Engineer: How does a binder grip a patch of loops where charged aspartates sit beside greasy methionines? That is the problem posed by this EfeO-type cupredoxin-like domain-containing protein from Bdellovibrionota.

The target sequence is: MKQFLLATFLTFGLQFAGAKEDLQNISLKVTDKGFEPSEIKVKPGTHVVLKVTRITDDTCATQIQIKEKKIKMKLDKDIEATVDLGIIKKGDIRFACGMDMISGHIVAE

The starting design, a 79-residue minibinder, is: SPFDNLYVDVKAYSREELEAIAEELEMIIYAIHEEIERLEREAARTGSKRVERRAKMLRRDRARVHPVYEDVMEEIARQ

The predicted pose of the binder on its target:
């Protein structure tokens, strides 16, 4: 009963929602200064996808982690990594290197 | 550099030994990071080229240690 109604709703919703989805791709670099930019401002409700490229070996940030989202990803030099954050709610989301020594944040207000 | 010959054969150690090695390497990397930050702030404040050069030497030390730490952590994760 509930599964049938959910399946019908999802099928109908996916067909129309997919055409209206608004993604914001945001470029992020790891340099010898850390994450650039270290602060990213978005509107609440934005679907954010980070495009992260480490351009230096002179950094501790060979991984990016976002503990709030349980994301941890390797950053191979000069290879763009894609980090899909989904819909961002009002607030502040911190991202950091794998050892949590350098960081940045996404501010949704 | 005390790290010029740093090497860990990750296949030669138990999981417990690798975890202990990782802890030691984490402490070393954290200490190097803090000293780099301190020296770079001092160099910016004073303009000292001697302090700036010391920070650059520590960045080279970090570059030697960090890949070894990564290898240890990757082996732990594989197990």
């Amino acid at each position: 009963m509930k599964q049938f109604l959910l399946a019908t709703f999802l099928t109908f919703g996916l067909q129309f929602a997919g055409a209206k989805e608004d993604l914001q791709n945001i470029s992020l670099k790891v340099t010898d200064k850390g994450f650039e930019p270290s602060e990213i401002k978005v509107k609440p409700g934005t679907h954010v996808v980070l495009k992260v490229t480490r351009i230096t070996d002179d950094t501790c940030a060979t991984q990016i982690q976002i503990k709030e989202k349980k994301i941890k990803m390797k950053l191979d030099k000069d290879i763009e990594a894609t980090v899909d954050l989904g819909i961002i709610k009002k607030g502040d989301i911190r991202f950091a290197c794998g050892m949590d020594m350098i960081s940045g944040h996404i501010v949704a207000e | 550099s005390p790290f010029d010959n740093l090497y860990v054969d990750v296949k030669a150690y138990s999981r417990e030994e690798l975890e202990a090695i990782a802890e030691e390497l984490e402490m070393i990397i954290y200490a190097i990071h803090e000293e780099i930050e301190r020296l770079e702030r001092e160099a910016a404040r004073t303009g000292s080229k001697r302090v700036e050069r010391r920070a650059k030497m520590l960045r080279r030390d970090r570059a030697r240690v960090h890949p070894v730490y990564e290898d240890v952590m990757e082996e732990i994760a594989r197990q």

Analyst: Every structure and outcome here is computed, so each verdict reflects a prediction of the interface rather than a laboratory measurement. On the binder's first helix, Glu26, Ile29 and His33 cover the target's Met99 and Met101. On its second, Arg59 and Arg62 pair with target Asp58, His66 lies against Cys60 and Thr62, Tyr69 meets Met99, Glu70 hydrogen-bonds to Thr62, and Glu74 pairs with target Lys74.

Engineer: What does Glu26Gln/Arg62Ala do to the binder?

Analyst: It ranks far worse than the start, which is the running best. Glutamine removes a charge beside target Met99, while alanine cannot supply Arg62's salt bridge to Asp58. The design has no reliable placement on the target, and the two effects cannot be separated.

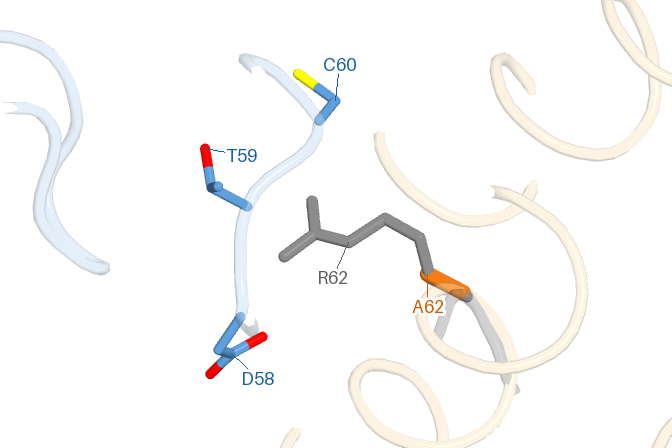
Arg62Ala, overlaid on the earlier pose near target Asp58, Thr59 and Cys60, with the old side chain gray, the new one orange and target residues blue. Here and below, any dashes link polar atoms that lie close in one sampled model; the text goes by what most predictions agree on, which may be fewer bonds.

Engineer: And Glu74Gly, on the second helix?

Analyst: That is predicted to weaken binding greatly. Glycine has no side chain to pair with target Lys74, and it tends to loosen helices. Either could matter, but the new arrangement is too uncertain to tell.

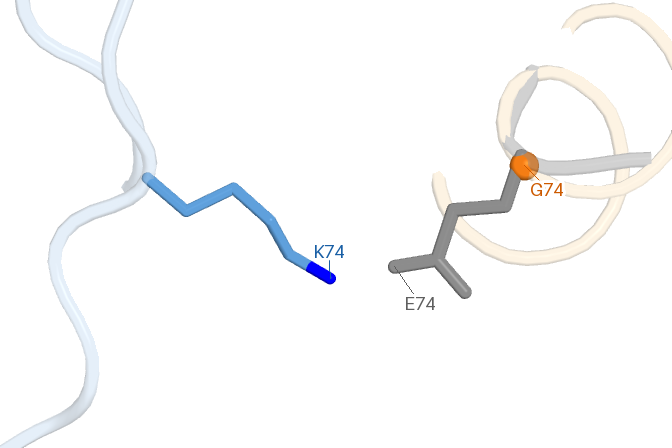
Glu74Gly, overlaid on the earlier pose beside target Lys74.

Engineer: How about His33Val/Glu74Thr?

Analyst: This design also ranks far below the running best. His33 rested on target Met101, and valine has less reach, while threonine lacks the charge that suited target Lys74. Both are also mediocre helix formers, though without a dependable pose these remain possible explanations.

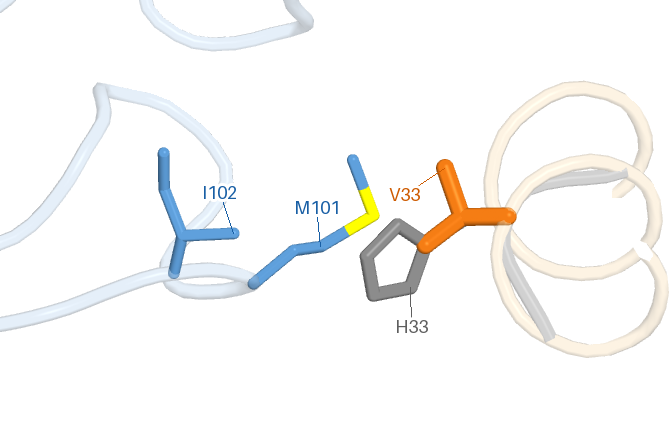
His33Val, overlaid on the earlier pose near target Met101 and Ile102.

Engineer: What happens with Arg59Lys/Glu74Lys?

Analyst: It is expected to be a much weaker binder. Lysine keeps the charge that Arg59 offered target Asp58, but loses arginine's broad hydrogen-bonding tip. At binder position 74 it would presumably repel target Lys74. The prediction leaves the actual contacts unresolved.

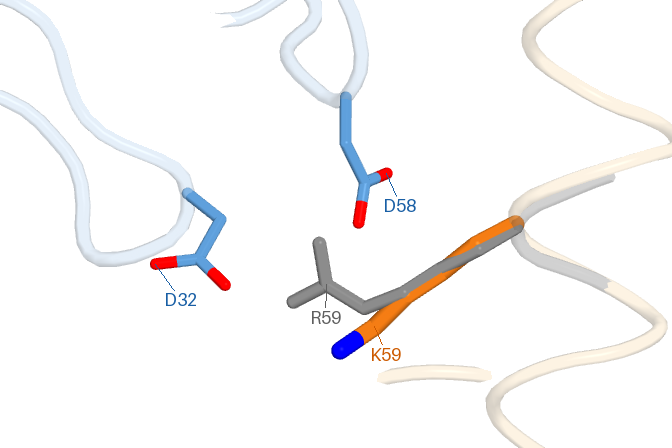
Arg59Lys, overlaid on the earlier pose near target Asp32 and Asp58.

Engineer: And Glu26Lys/Arg59Asn?

Analyst: It ranks worse than the running best. The charge beside target Met99 is reversed, and a short, neutral amide replaces an arginine that paired with Asp58. Losing that pairing is a plausible cause, but no clear pose emerges and neither replacement is isolated.

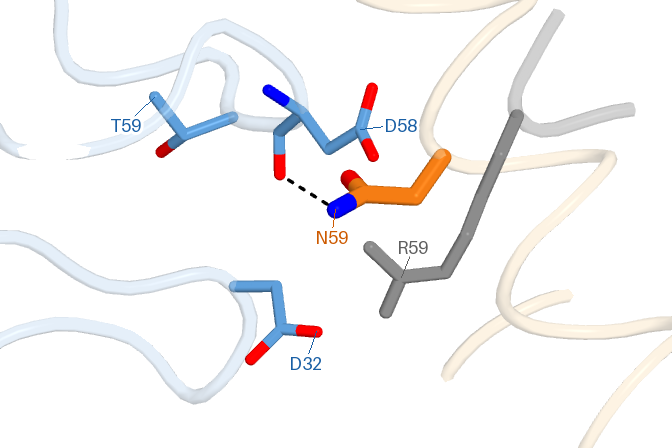
Arg59Asn, with target Asp32, Asp58 and Thr59.

Engineer: What if both arginines change, as in Arg59Tyr/Arg62Lys?

Analyst: Predicted binding weakens sharply. Both formed salt bridges with target Asp58, and Arg62 also leaned on Thr59. Tyrosine is neutral and lysine offers fewer hydrogen bonds, so the pair may suit this acidic loop poorly. Where they would sit is uncertain.

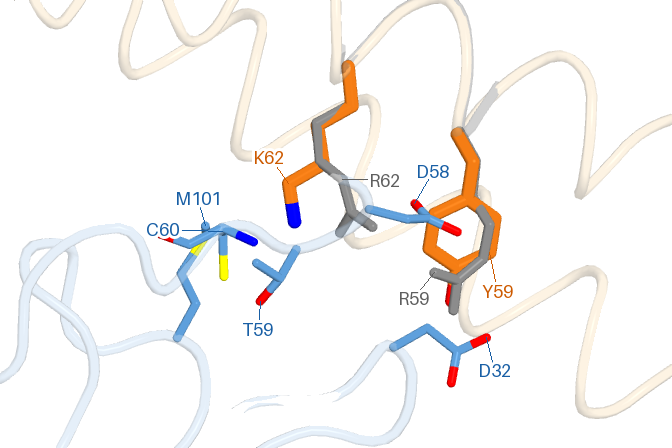
Arg59Tyr/Arg62Lys, overlaid on the earlier pose near target Asp32, Asp58, Thr59, Cys60 and Met101.

Engineer: How does Tyr69Gly/Glu74Asp fare?

Analyst: It ranks far worse. Glycine removes the ring that lay against target Met99, and aspartate, although still negative, has less reach toward target Lys74. Both could also destabilize the second helix, but there is no trustworthy pose to settle the cause.

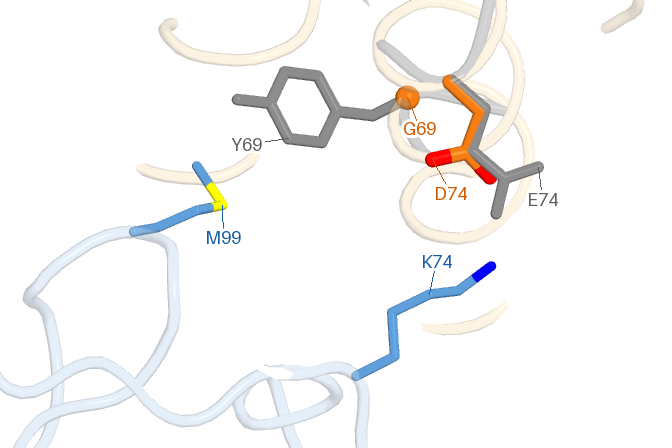
Tyr69Gly/Glu74Asp, overlaid on the earlier pose near target Lys74 and Met99.

Engineer: And Glu74Leu by itself?

Analyst: A much weaker binder is expected, with no well-defined placement. Leucine favors helices but cannot form a salt bridge with target Lys74. Since glycine also fares badly here, losing the carboxylate seems a better shared explanation than helix flexibility.

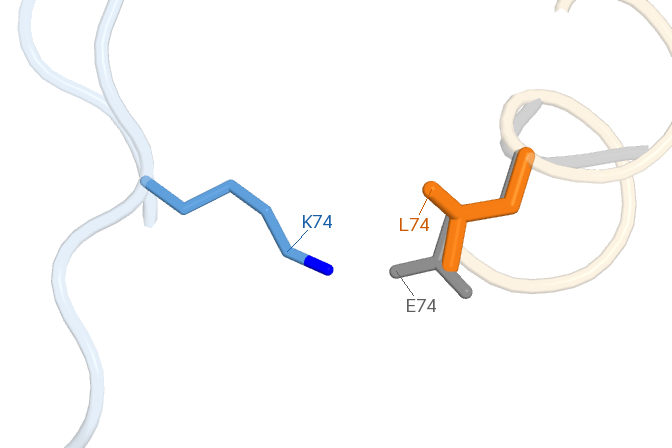
Glu74Leu, overlaid on the earlier pose beside target Lys74.

Engineer: What about Arg59Glu?

Analyst: That ranks far worse than the running best. An acid now occupies a position that paired with target Asp58, so attraction probably gives way to repulsion, although the new contacts cannot be read reliably.

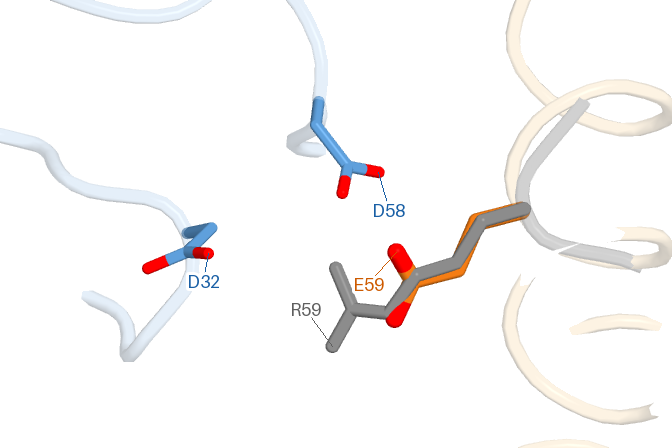
Arg59Glu, overlaid on the earlier pose near target Asp32 and Asp58.

Engineer: What comes of Arg59Phe/Arg62Asn?

Analyst: The pair is predicted to weaken binding greatly. Both positive partners of target Asp58 become neutral, which would leave its charge poorly compensated. The binder finds no convincing position on the target.

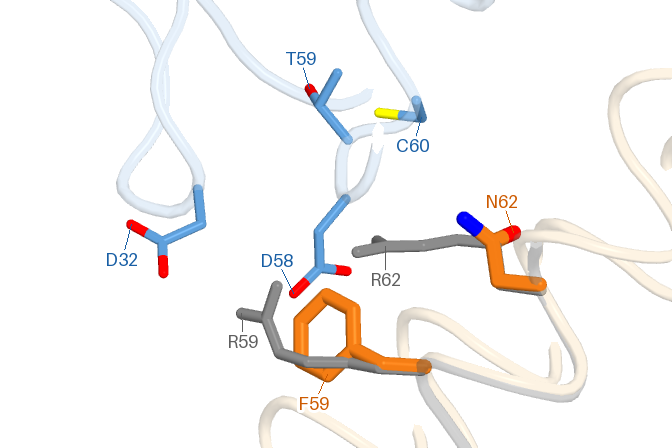
Arg59Phe/Arg62Asn, overlaid on the earlier pose near target Asp32, Asp58, Thr59 and Cys60.

Engineer: And Arg59Gln/Arg62Lys?

Analyst: This design ranks far worse too, and its pose is uncertain. Both side chains remain polar and one remains positive, yet that apparently cannot substitute for the arginines at target Asp58.

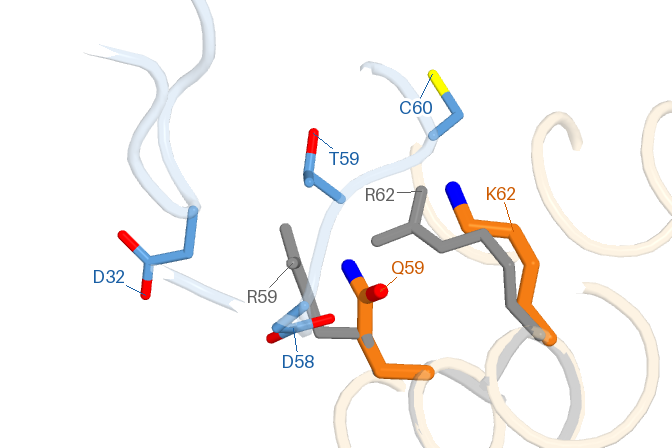
Arg59Gln/Arg62Lys, overlaid on the earlier pose near target Asp32, Asp58, Thr59 and Cys60.

Engineer: What does Arg59Phe do alone?

Analyst: It is expected to give a much weaker binder, again without a settled pose. The ring supplies bulk but no charge for target Asp58. Together with the glutamate result, this suggests that Arg59 matters even when Arg62 is intact.

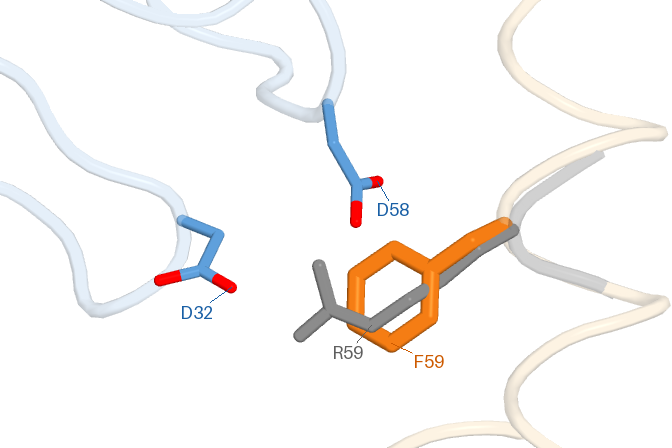
Arg59Phe, overlaid on the earlier pose near target Asp32 and Asp58.

Engineer: How about Tyr30Arg, on the first helix?

Analyst: It ranks better and becomes the running best. Tyrosine only grazed target Met101, whereas arginine lies against both Met99 and Met101 and hydrogen-bonds to the Met99 backbone. The gain probably reflects its dual nature: a hydrocarbon stem suits the methionines, and a polar tip suits the exposed backbone.

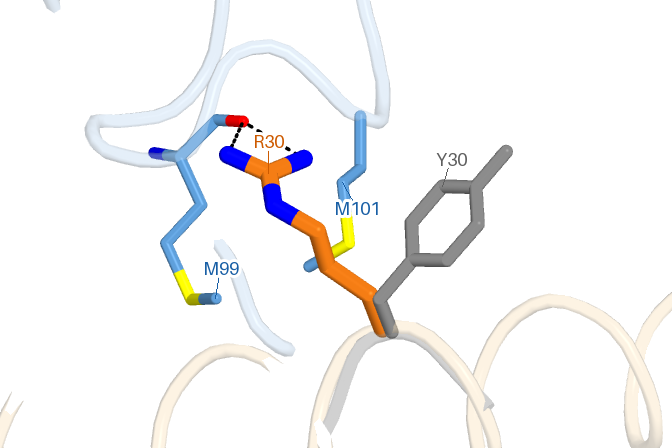
Tyr30Arg, with target Met99 and Met101.

Engineer: With Arg30 carried forward, what does Glu70Phe do?

Analyst: Binding is predicted to weaken greatly. The ring contacts target Cys60 and Thr62 but cannot make glutamate's hydrogen bond to Thr62. Binder His66 loses its packing against Cys60, as does Arg62 against Thr59. Binder Arg59 gains a salt bridge to Asp32 but comes close to the positive Lys33. The lost hydrogen bond and these shifts may outweigh the added contact.

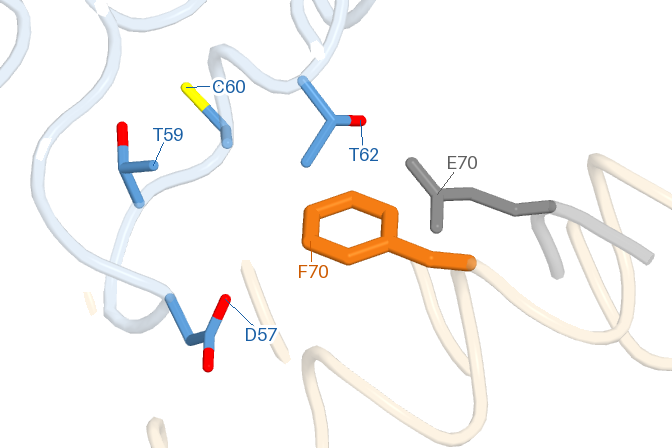
Glu70Phe, with target Asp57, Thr59, Cys60 and Thr62.

Engineer: And Glu26Lys/Arg30Met?

Analyst: That ranks worse than the running best. Lys26 rests on target Met99 as glutamate did, but Met30 only brushes Met101 and loses the backbone hydrogen bond. Binder Glu74 also loses its salt bridge. This hints that a greasy chain is insufficient at position 30, though both replacements could contribute.

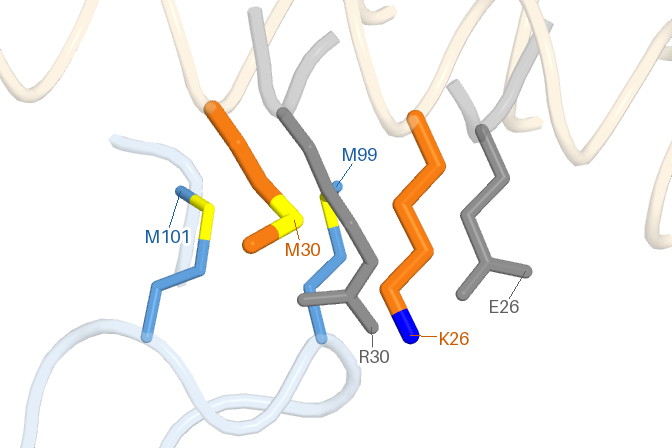
Glu26Lys/Arg30Met, with target Met99 and Met101.

Engineer: What about Glu26Lys/Pro67Arg?

Analyst: It is expected to be a much stronger binder, and it becomes the running best. Lys26 keeps the contact with target Met99. Pro67 had no consistent partner, whereas Arg67 hydrogen-bonds to the backbone of target Asp57, and removing proline may steady the second helix. Binder Arg59 switches from Asp58 to Asp32, Arg62 gives up its Asp58 salt bridge, and Ile29 picks up contact with Met101. Arg67 is a tempting explanation, but neither replacement appears alone, so the credit belongs to the pair.

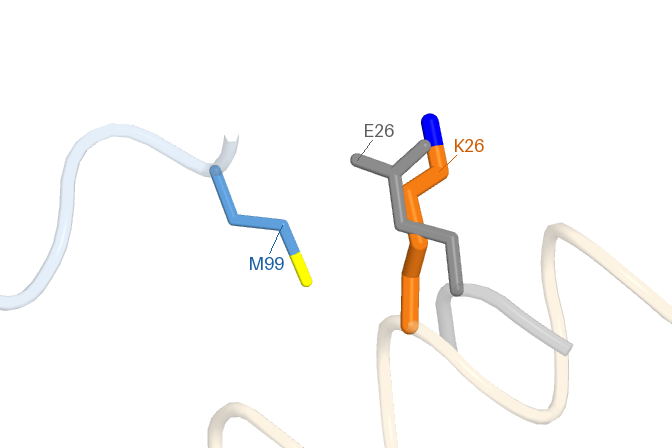
Glu26Lys, with target Met99.

Engineer: Keeping Lys26, Arg30 and Arg67, how does Ile29Val/Ala63Arg fare?

Analyst: It ranks far worse. Val29 still touches both target methionines. Ala63 sat against target Asp58 and Thr59, but the long arginine meets Asp57 instead. Binder Arg59 returns from Asp32 to Asp58, and Arg30 stops packing against Met99. Bulk at position 63 may displace the binder, although valine could share the blame.

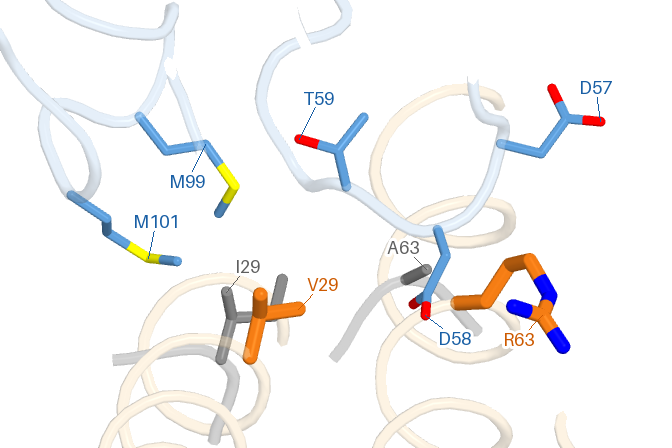
Ile29Val/Ala63Arg, with target Asp57, Asp58, Thr59, Met99 and Met101.

Engineer: And Ala63Leu?

Analyst: This replacement alone is predicted to weaken binding greatly. Leucine loses alanine's fit against target Asp58 and Thr59 and scarcely reaches Asp57. Binder Arg59 and Arg30 shift just as they do with Arg63. Similar changes from a charged and a hydrophobic side chain suggest that size is the problem.

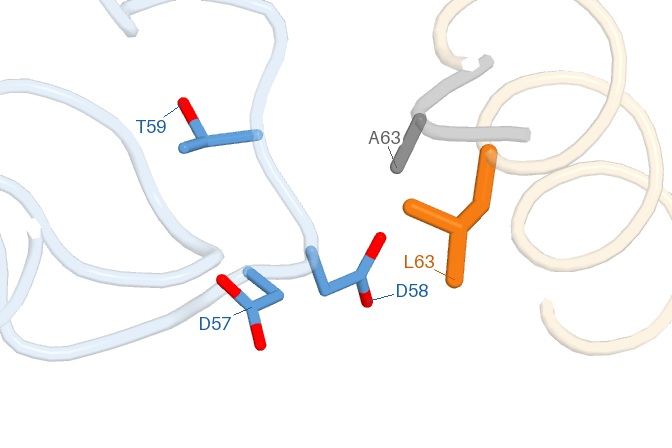
Ala63Leu, with target Asp57, Asp58 and Thr59.

Engineer: Which design is best overall?

Analyst: The one carrying Glu26Lys/Tyr30Arg/Pro67Arg, which ranks far better than the start and has a confidently predicted interface.

Its sequence is: SPFDNLYVDVKAYSREELEAIAEELKMIIRAIHEEIERLEREAARTGSKRVERRAKMLRRDRARVHRVYEDVMEEIARQ

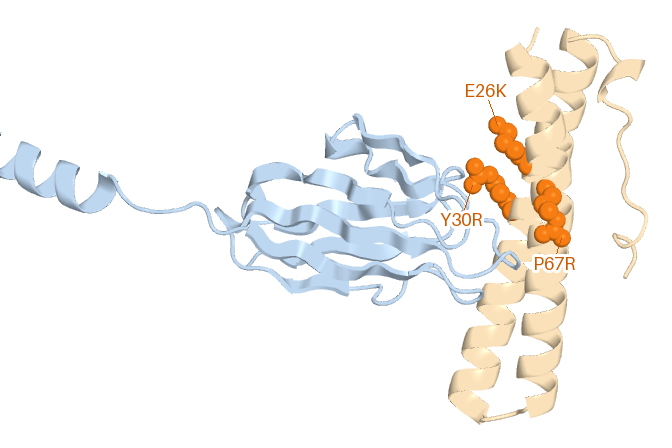
The final complex, with the target pale blue, the binder pale orange and the side chains of Glu26Lys/Tyr30Arg/Pro67Arg as orange spheres.

Engineer: So what does this target want from a binder?

Analyst: Over target Met99, Met101 and Ile102, the predictions favor side chains with hydrocarbon stems or rings: binder Lys26, Ile29, Arg30, His33 and Tyr69. Arg30 has the clearest support, combining packing with a backbone hydrogen bond.

Toward the acidic loops, they favor arginines. In the best design, binder Arg59 pairs with Asp32, Arg60 pairs with Asp58, Arg67 bonds to the Asp57 backbone, and Arg62 rests on Cys60. Nearby, they favor a small residue at binder position 63 and a hydrogen-bonding glutamate at 70 for target Thr62. Binder His66 bonds to the Cys60 backbone, though neither it nor Arg60 is ever varied.

The predictions argue against bulk at binder position 63, phenylalanine at 70, and replacing Arg59. They also favor keeping Glu74, with a caveat: its replacements are all made in the starting design, and its salt bridge is not among the best design's contacts.